Side-chain replacements in a nanobody designed against GrlR

Target, the type III secretion negative regulator GrlR: MTVEALWSVEFVSNAGDVGAGVAIFENGNIYGGDGTYYYTGKYKIANSQVDATVKVVHYAGQPLSIFGHDPQPFDLTIGGPVSDSVMNLAGIRMDDVSKHMGLRLTKRAELP

Starting nanobody: EVQLVESGGGLVQAGGSLRLSCVASGITRSIYAAAWYRQPPGNERDWVATIFYSRIFYADSVKGRFTVSRDNAKNTLYLQMNSLEPEDTATYYCWDFQGRIWGQGTLVTVSS

This is the structural model for those sequences.
Amino acid sequence: MTVEALWSVEFVSNAGDVGAGVAIFENGNIYGGDGTYYYTGKYKIANSQVDATVKVVHYAGQPLSIFGHDPQPFDLTIGGPVSDSVMNLAGIRMDDVSKHMGLRLTKRAELP
Amino acid sequence: EVQLVESGGGLVQAGGSLRLSCVASGITRSIYAAAWYRQPPGNERDWVATIFYSRIFYADSVKGRFTVSRDNAKNTLYLQMNSLEPEDTATYYCWDFQGRIWGQGTLVTVSS
């Protein structure tokens, strides 16, 4: 089982706001983005679980994330069971642990 | 499908204690990340506490009075509430990060 791939990401905050993006997992690194924010991070796999830290940075458009007005970078800690096709993961903001998200990752392409 | 059912609410005097349960059914996985929220009458839903894998977080207003625990064998999340105050009166909800769903809630009324 390998998580190295291009994934689509659908995410929902605890307030019910939704968003979507793409992410690449490769060699312990995460790269990705959506129309407003880009993501960079690192992940580890142990005991069929992924554990990741991801930095989210505004680059375009209005600085509105699924958490509200977010013009400054913020970090997420993300984790959950790994799978070959769909991963249902959990995330929290490291700067505000009351801000929660669920993530559904769907494998879309193998890496070149 | 995943369903969450909260129970254990009721009427209690200030200074008293209650233990709430949140039972997850229809899941084929353990509950790795979940949270308790509460909605006071006529108000927005407020965060109370979170279990995120091995980490536990509490809202400042409940630290030292409330304790979250988990029984993975029963897919159940608990909220032990001690030293209850009238301001703790609310409907208490649990939220499963990975399923991205809420329970129905259980009403707690703390009388002065």
């Amino acid at each position: 089982m390998t998580v190295e791939a291009l994934w689509s990401v659908e995410f929902v905050s605890n307030a019910g706001d939704v968003g979507a993006g793409v992410a690449i997992f490769e060699n312990g690194n995460i790269y990705g983005g959506d129309g407003t924010y880009y993501y960079t991070g690192k992940y580890k796999i142990a005991n069929s679980q992924v554990d990741a830290t991801v930095k989210v940075v505004h680059y375009a458009g209005q600085p509105l994330s699924i958490f509200g007005h977010d013009p400054q970078p913020f970090d997420l800690t993300i984790g959950g069971p790994v799978s070959d096709s769909v991963m249902n993961l959990a995330g929290i903001r490291m700067d505000d642990v009351s801000k929660h998200m669920g993530l559904r990752l769907t494998k879309r392409a193998e890496l070149p | 499908e995943v369903q969450l059912v909260e129970s254990g609410g009721g009427l209690v005097q200030a200074g008293g204690s209650l233990r709430l349960s949140c039972v997850a059914s229809g899941i084929t996985r353990s509950i790795y990340a979940a949270a308790w929220y509460r909605q006071p009458p006529g108000n927005e839903r407020d965060w109370v506490a979170t279990i995120f894998y091995s980490r536990i977080f509490y809202a400042d207003s409940v630290k030292g009075r409330f304790t979250v625990s988990r029984d993975n064998a029963k897919n159940t999340l608990y909220l032990q509430m001690n030293s209850l105050e009238p301001e703790d009166t609310a409907t208490y909800y649990c939220w499963d990060f990975q399923g991205r769903i809420w329970g129905q809630g259980t009403l707690v009324t703390v009388s002065s």

The site comprises target strand residues Val12, Ser13, Gln49, Thr77 to Pro81, Asn88 to Ile92 and His100 to Gly102, with loop residues Asn14, Val97 and Ser98. Numbering is sequential along each chain, not by an antibody scheme. All structures are modeled, and every statement about binding is a prediction from those models, not a measurement. Each variant is compared with the baseline, the best design so far.

The first variant combines Tyr53Leu and Arg55Gln in CDR2. Binder Tyr53 packs against target Gly79 and Gly80 and hydrogen-bonds to their backbone, while Arg55 grazes target Thr77. Once both are replaced, the predicted interaction weakens sharply. No reliable pose emerges. Leucine cannot make tyrosine's hydrogen bonds, but the two effects cannot be separated.

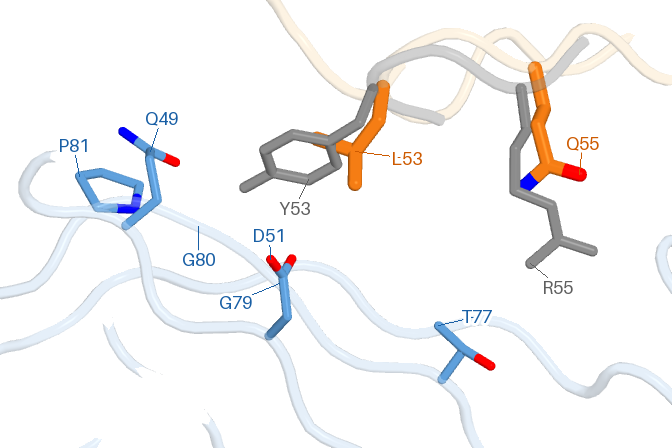
Tyr53Leu and Arg55Gln near target Thr77, Gly79 and Gly80, with old side chains gray, new ones orange and target residues blue. Only one of the repeated predictions is pictured each time, with dashes for its possible hydrogen bonds; a bond that most other predictions lack is treated as absent in the text.

Phe97Tyr adds a hydroxyl to a CDR3 ring lying against target Ala90, Ile92 and His100. Given this replacement, the binder will likely bind far worse. The model cannot place it with confidence, perhaps because the hydroxyl is hard to accommodate on this largely nonpolar patch.

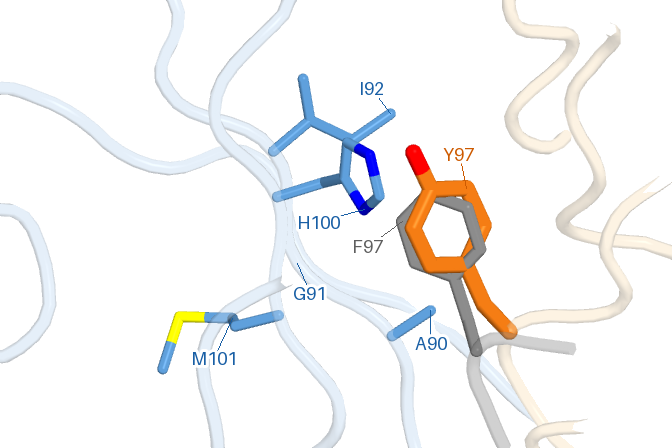
Phe97Tyr beside target Ala90, Ile92 and His100.

Arg100Phe alters a CDR3 residue that contacts target Val12, Gly102 and the like-charged Arg104, and hydrogen-bonds to Asn88. Predicted binding shows a gain, and this variant becomes the baseline. The ring keeps the packing and adds target Leu103, while binder Arg55 gains a hydrogen bond to target Thr77. Relief of charge repulsion plausibly outweighs the lost bond to Asn88.

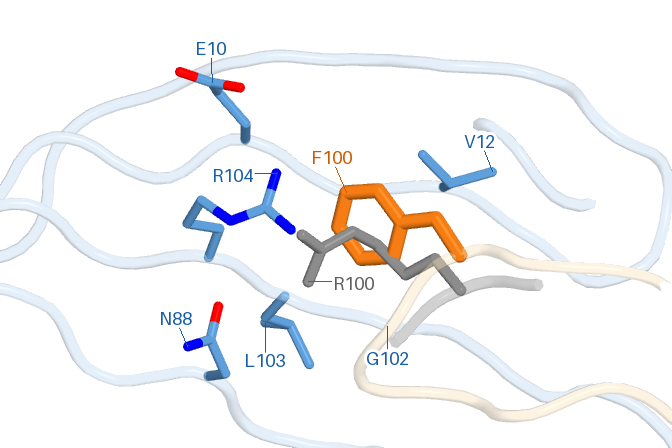
Arg100Phe with target Val12, Asn88, Leu103 and Arg104.

Phe57Tyr and Phe100Val come together. Binder Phe57, in CDR2, rests on target Ile92 and Val97, and Phe100 on target Val12 and Gly102 to Arg104. The pair is expected to leave the complex about as strong, and is not kept. Tyr57 retains both contacts, whereas Val100 makes no lasting one. The ring at 100 may be dispensable, although opposing effects could cancel.

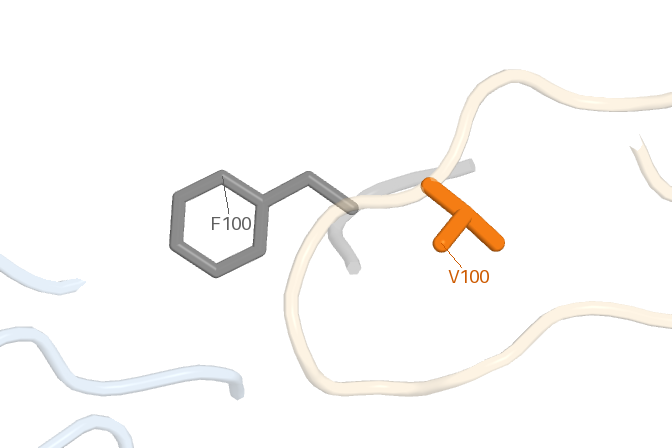
Phe100Val, with the old binder laid onto the new pose and no target residue close enough to draw.

Phe97Leu removes the ring that now touches target Ala90, Ile92, His100 and Met101. This form is predicted to perform far worse than the baseline. Leucine reaches only Ala90 and His100, and binder Trp95 also loses target Met101, suggesting that leucine fits this patch less well.

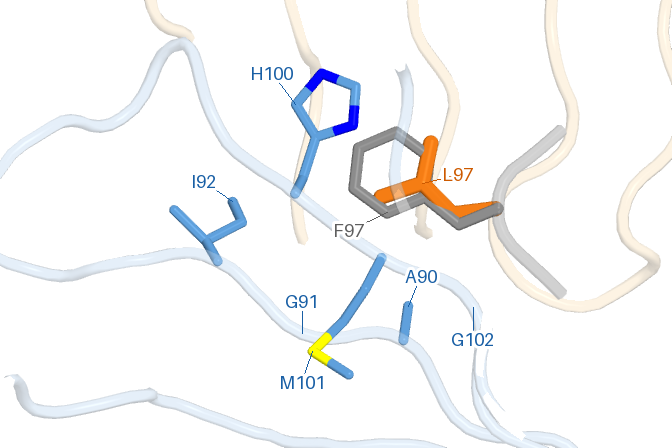
Phe97Leu near target Ala90, Ile92, His100 and Met101.

Trp95Asn replaces a CDR3 residue spanning target Ser13, Asn14, His100 and Met101. With asparagine introduced, the modeled interaction weakens greatly. Asn95 only brushes target His100, which also loses binder Trp47 and Thr50. The broad indole probably supports the whole cluster around this histidine.

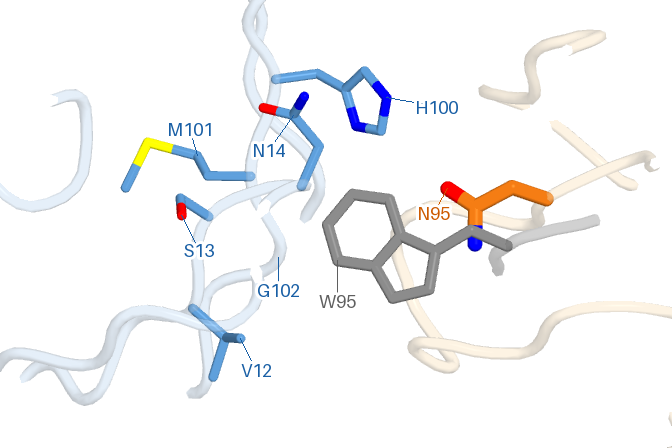
Trp95Asn with target Ser13, Asn14, His100 and Met101.

Phe57Val shortens the side chain covering target Ile92 and Val97. If the binder carries it, binding will likely be much poorer. No dependable pose is found; valine may be too short to cover these nonpolar side chains.

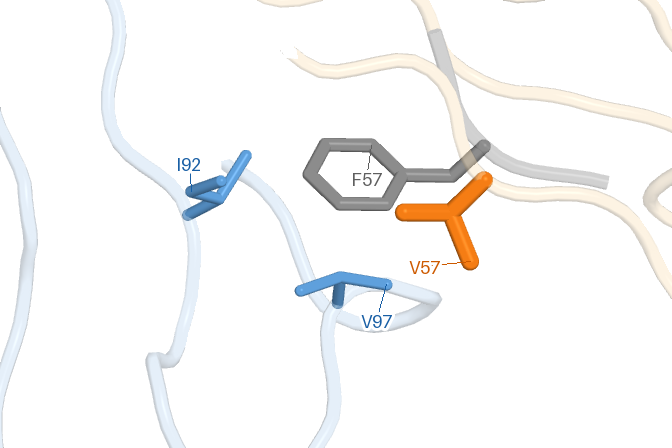
Phe57Val facing target Ile92 and Val97.

Phe97Trp enlarges the ring against target Ala90, Ile92, His100 and Met101. The computed result is a large loss in binding. The binder's placement becomes uncertain, possibly because the indole crowds this space.

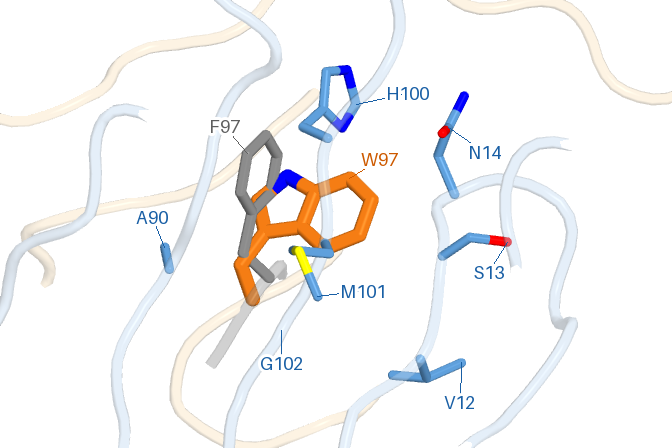
Phe97Trp near target Asn14, Ala90, His100 and Met101.

Phe100His puts a polar ring where phenylalanine meets target Val12 and Gly102 to Arg104. The replacement is expected to weaken the complex greatly. Binder His100 loses target Arg104 but keeps the other contacts and hydrogen-bonds to the Leu103 backbone. Elsewhere, binder Tyr53, Arg55 and Trp95 each lose a contact. The local changes do not readily explain so large a loss.

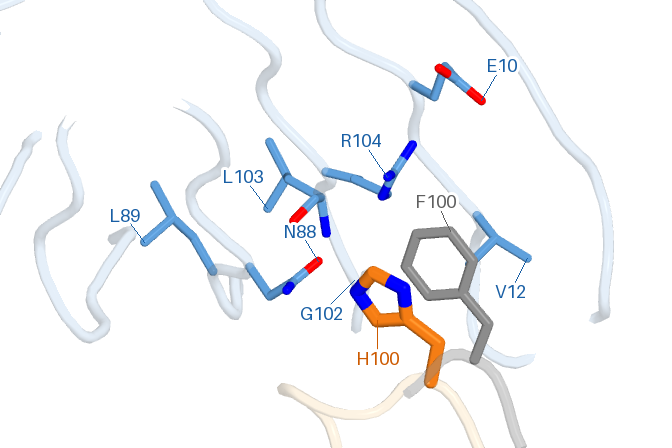
Phe100His with target Val12, Gly102, Leu103 and Arg104.

Phe97Pro exchanges the ring on target Ala90, Ile92, His100 and Met101 for a compact residue that restricts the backbone. This form is predicted to perform on a par with the baseline, and is not kept. Proline touches only Ala90, while binder Tyr32 shifts from target Pro81 to Gly79 and Gly80 and hydrogen-bonds to Asp51. That rearrangement may compensate, so contacts at 97 alone do not decide the outcome.

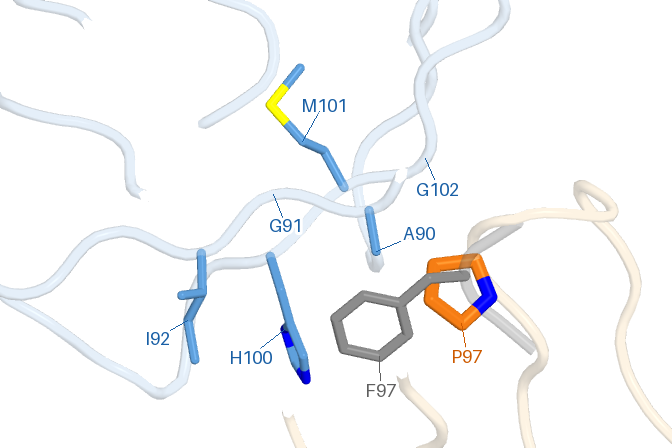
Phe97Pro beside target Ala90, Ile92 and His100.

Phe100Thr substitutes a small polar side chain for the ring on target Val12 and Gly102 to Arg104. Once it is introduced, the predicted interaction strengthens, giving a new baseline. Threonine has no persistent target contact, and binder Tyr32, Tyr53 and Gln98 each lose one. The contacts do not explain the gain, but they suggest that close packing at 100 is unnecessary.

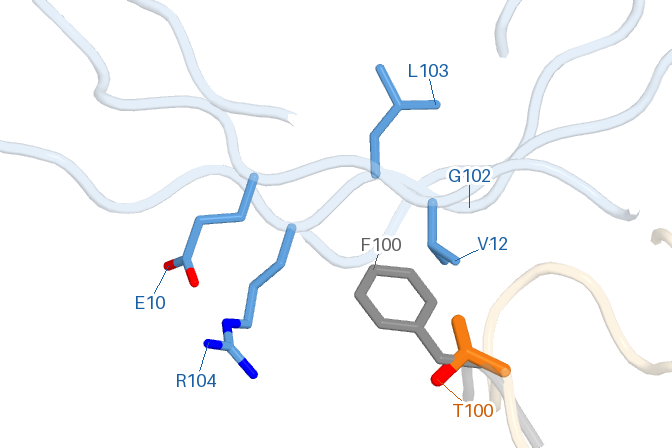
Phe100Thr near target Val12, Gly102 and Arg104.

Ala33Pro in CDR1 is paired with Arg55Tyr. Binder Ala33 lightly touches target Ala90, and Arg55 hydrogen-bonds to target Thr77. With both, the binder will likely bind far worse. It has no well-defined pose. Backbone strain from proline or loss of the arginine bond could be responsible.

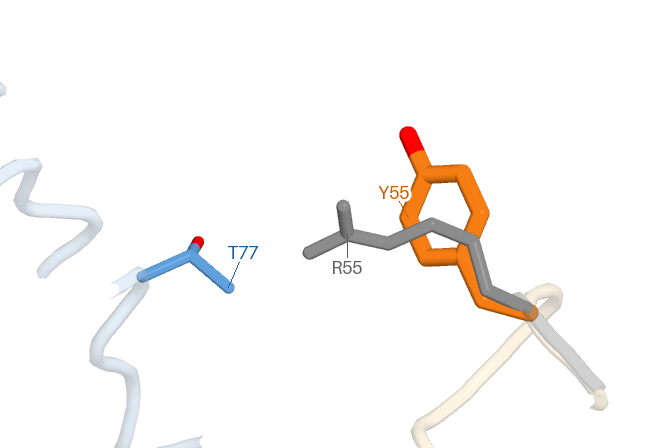
Arg55Tyr near target Thr77, with the variant laid onto the earlier design's pose.

Tyr32His in CDR1 accompanies Phe57Tyr. Binder Tyr32 now has no consistent target contact, and Phe57 lies on target Ile92 and Val97. Predicted binding shows a gain, and both replacements are carried forward. His32 also stays clear of the target, and Tyr57 keeps the same partners. The contacts offer no explanation, and neither replacement can be credited alone.

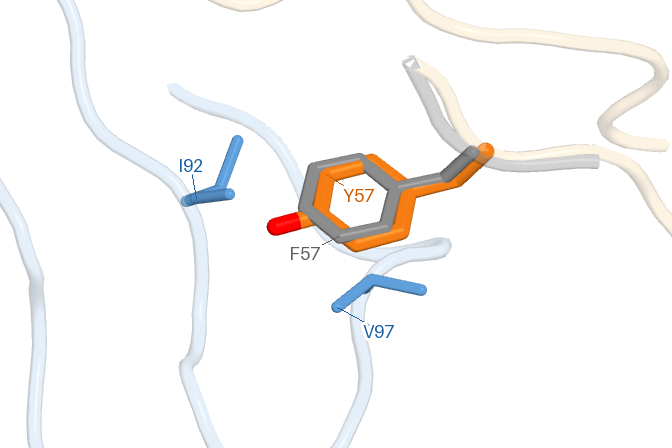
Phe57Tyr against target Ile92 and Val97.

Phe97Leu is tested on this baseline, where the ring touches target Ala90 and His100. It is expected to weaken the complex greatly. Leucine keeps both partners, but binder Gln98 loses its hydrogen bond to the target Asn88 backbone. Binder Tyr37 gains one to target Asn14, evidently without compensating. A subtle shift of CDR3 may be involved.

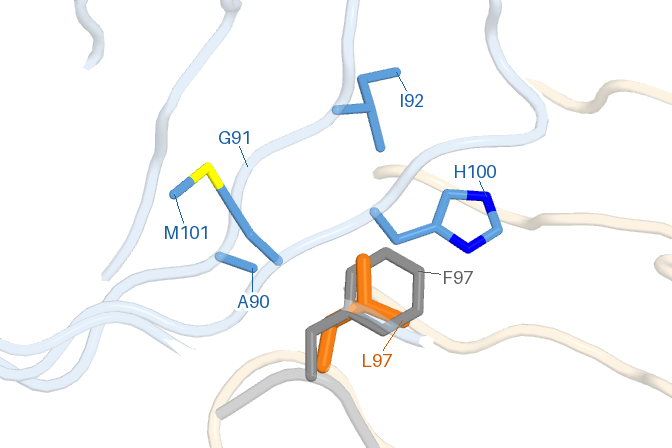
Phe97Leu with target Ala90, Ile92 and His100.

Thr50Trp and Tyr57Phe both alter CDR2. Binder Thr50 packs against and hydrogen-bonds to target His100, while Tyr57 covers target Ile92 and Val97. This form is predicted to perform far worse than the baseline, and no trustworthy pose results. Since earlier baselines tolerate Phe57, crowding by Trp50 is the likelier cause, though it is not tested alone.

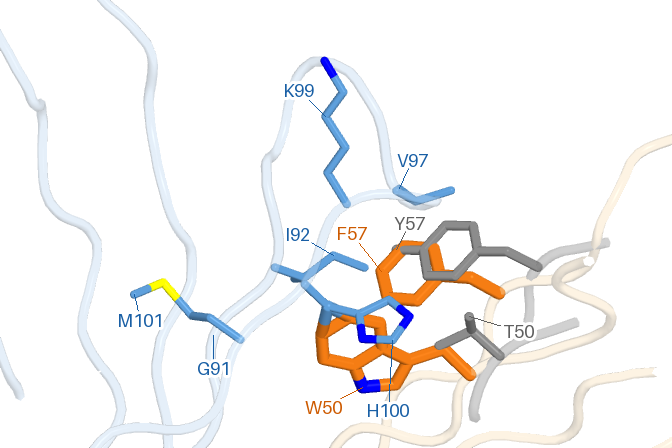
Thr50Trp and Tyr57Phe near target Ile92, Val97 and His100.

Tyr53Asn shortens a residue that lies on target Gly79 and hydrogen-bonds to the Gly80 backbone. With this replacement, the modeled interaction weakens sharply. Asparagine holds no stable contact. Glycines leave the strand backbone exposed to a flat ring, and the short amide probably cannot reach it.

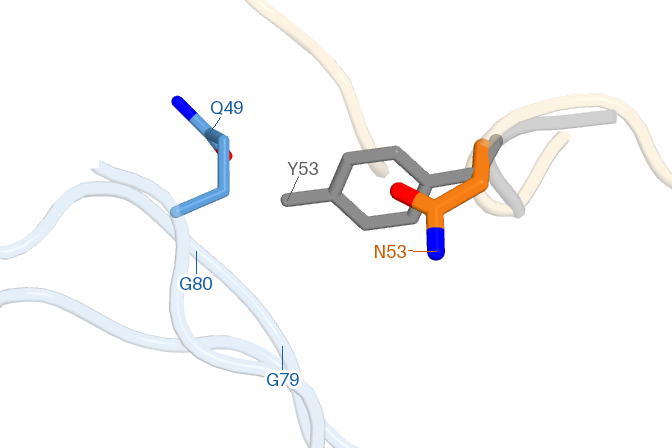
Tyr53Asn near target Gln49, Gly79 and Gly80.

Tyr53Gly removes the side chain contacting target Gly79 and Gly80 altogether. Given glycine, the binder will likely bind far worse. Gly53 makes no lasting contact, and although binder His32 now touches target Gly79, it apparently cannot substitute for the tyrosine.

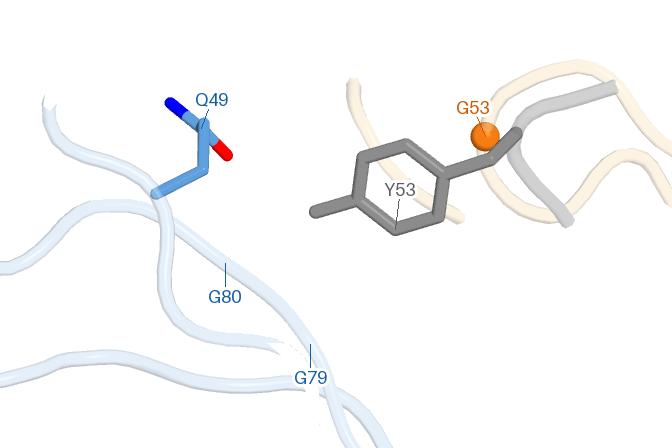
Tyr53Gly near target Gln49, Gly79 and Gly80.

The best design carries Tyr32His, Phe57Tyr and Arg100Thr. It is predicted to bind far better than the starting nanobody, with a confidently modeled interface.

Final sequence: EVQLVESGGGLVQAGGSLRLSCVASGITRSIHAAAWYRQPPGNERDWVATIFYSRIYYADSVKGRFTVSRDNAKNTLYLQMNSLEPEDTATYYCWDFQGTIWGQGTLVTVSS

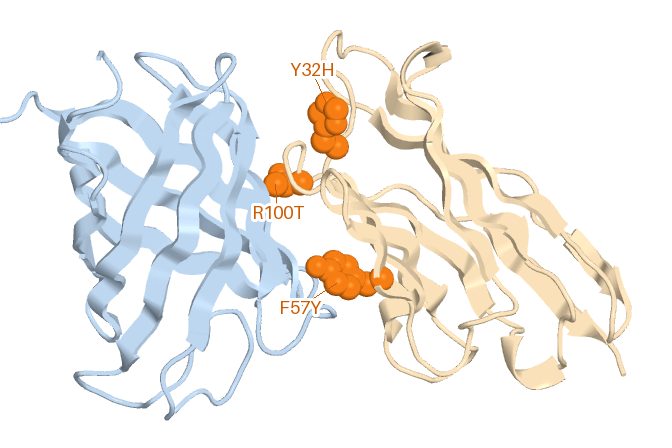
The final complex, with the target pale blue, the binder pale orange and side chains differing from the start as orange spheres.

The predictions favor a binder that surrounds target His100 with Tyr37, Trp47, Thr50, Trp95 and Phe97, with Tyr37 and Thr50 supplying hydrogen bonds. Binder Phe52 covers target Thr77 and Ala90 to Ile92, and Gln98 bonds to the target Asn88 backbone, though neither is varied. The models prefer a broad aromatic at binder 95, tyrosine at 53 against the target's glycines, and phenylalanine or tyrosine at 57 over target Ile92 and Val97. At binder 97, only proline matches phenylalanine, while leucine, tyrosine and tryptophan are strongly disfavored. At binder 100, small, neutral threonine does best, touching only target Val12 in the final model. The predictions argue against arginine or histidine there, against small side chains at 53, 57 and 95, and, less certainly, against added bulk at 50.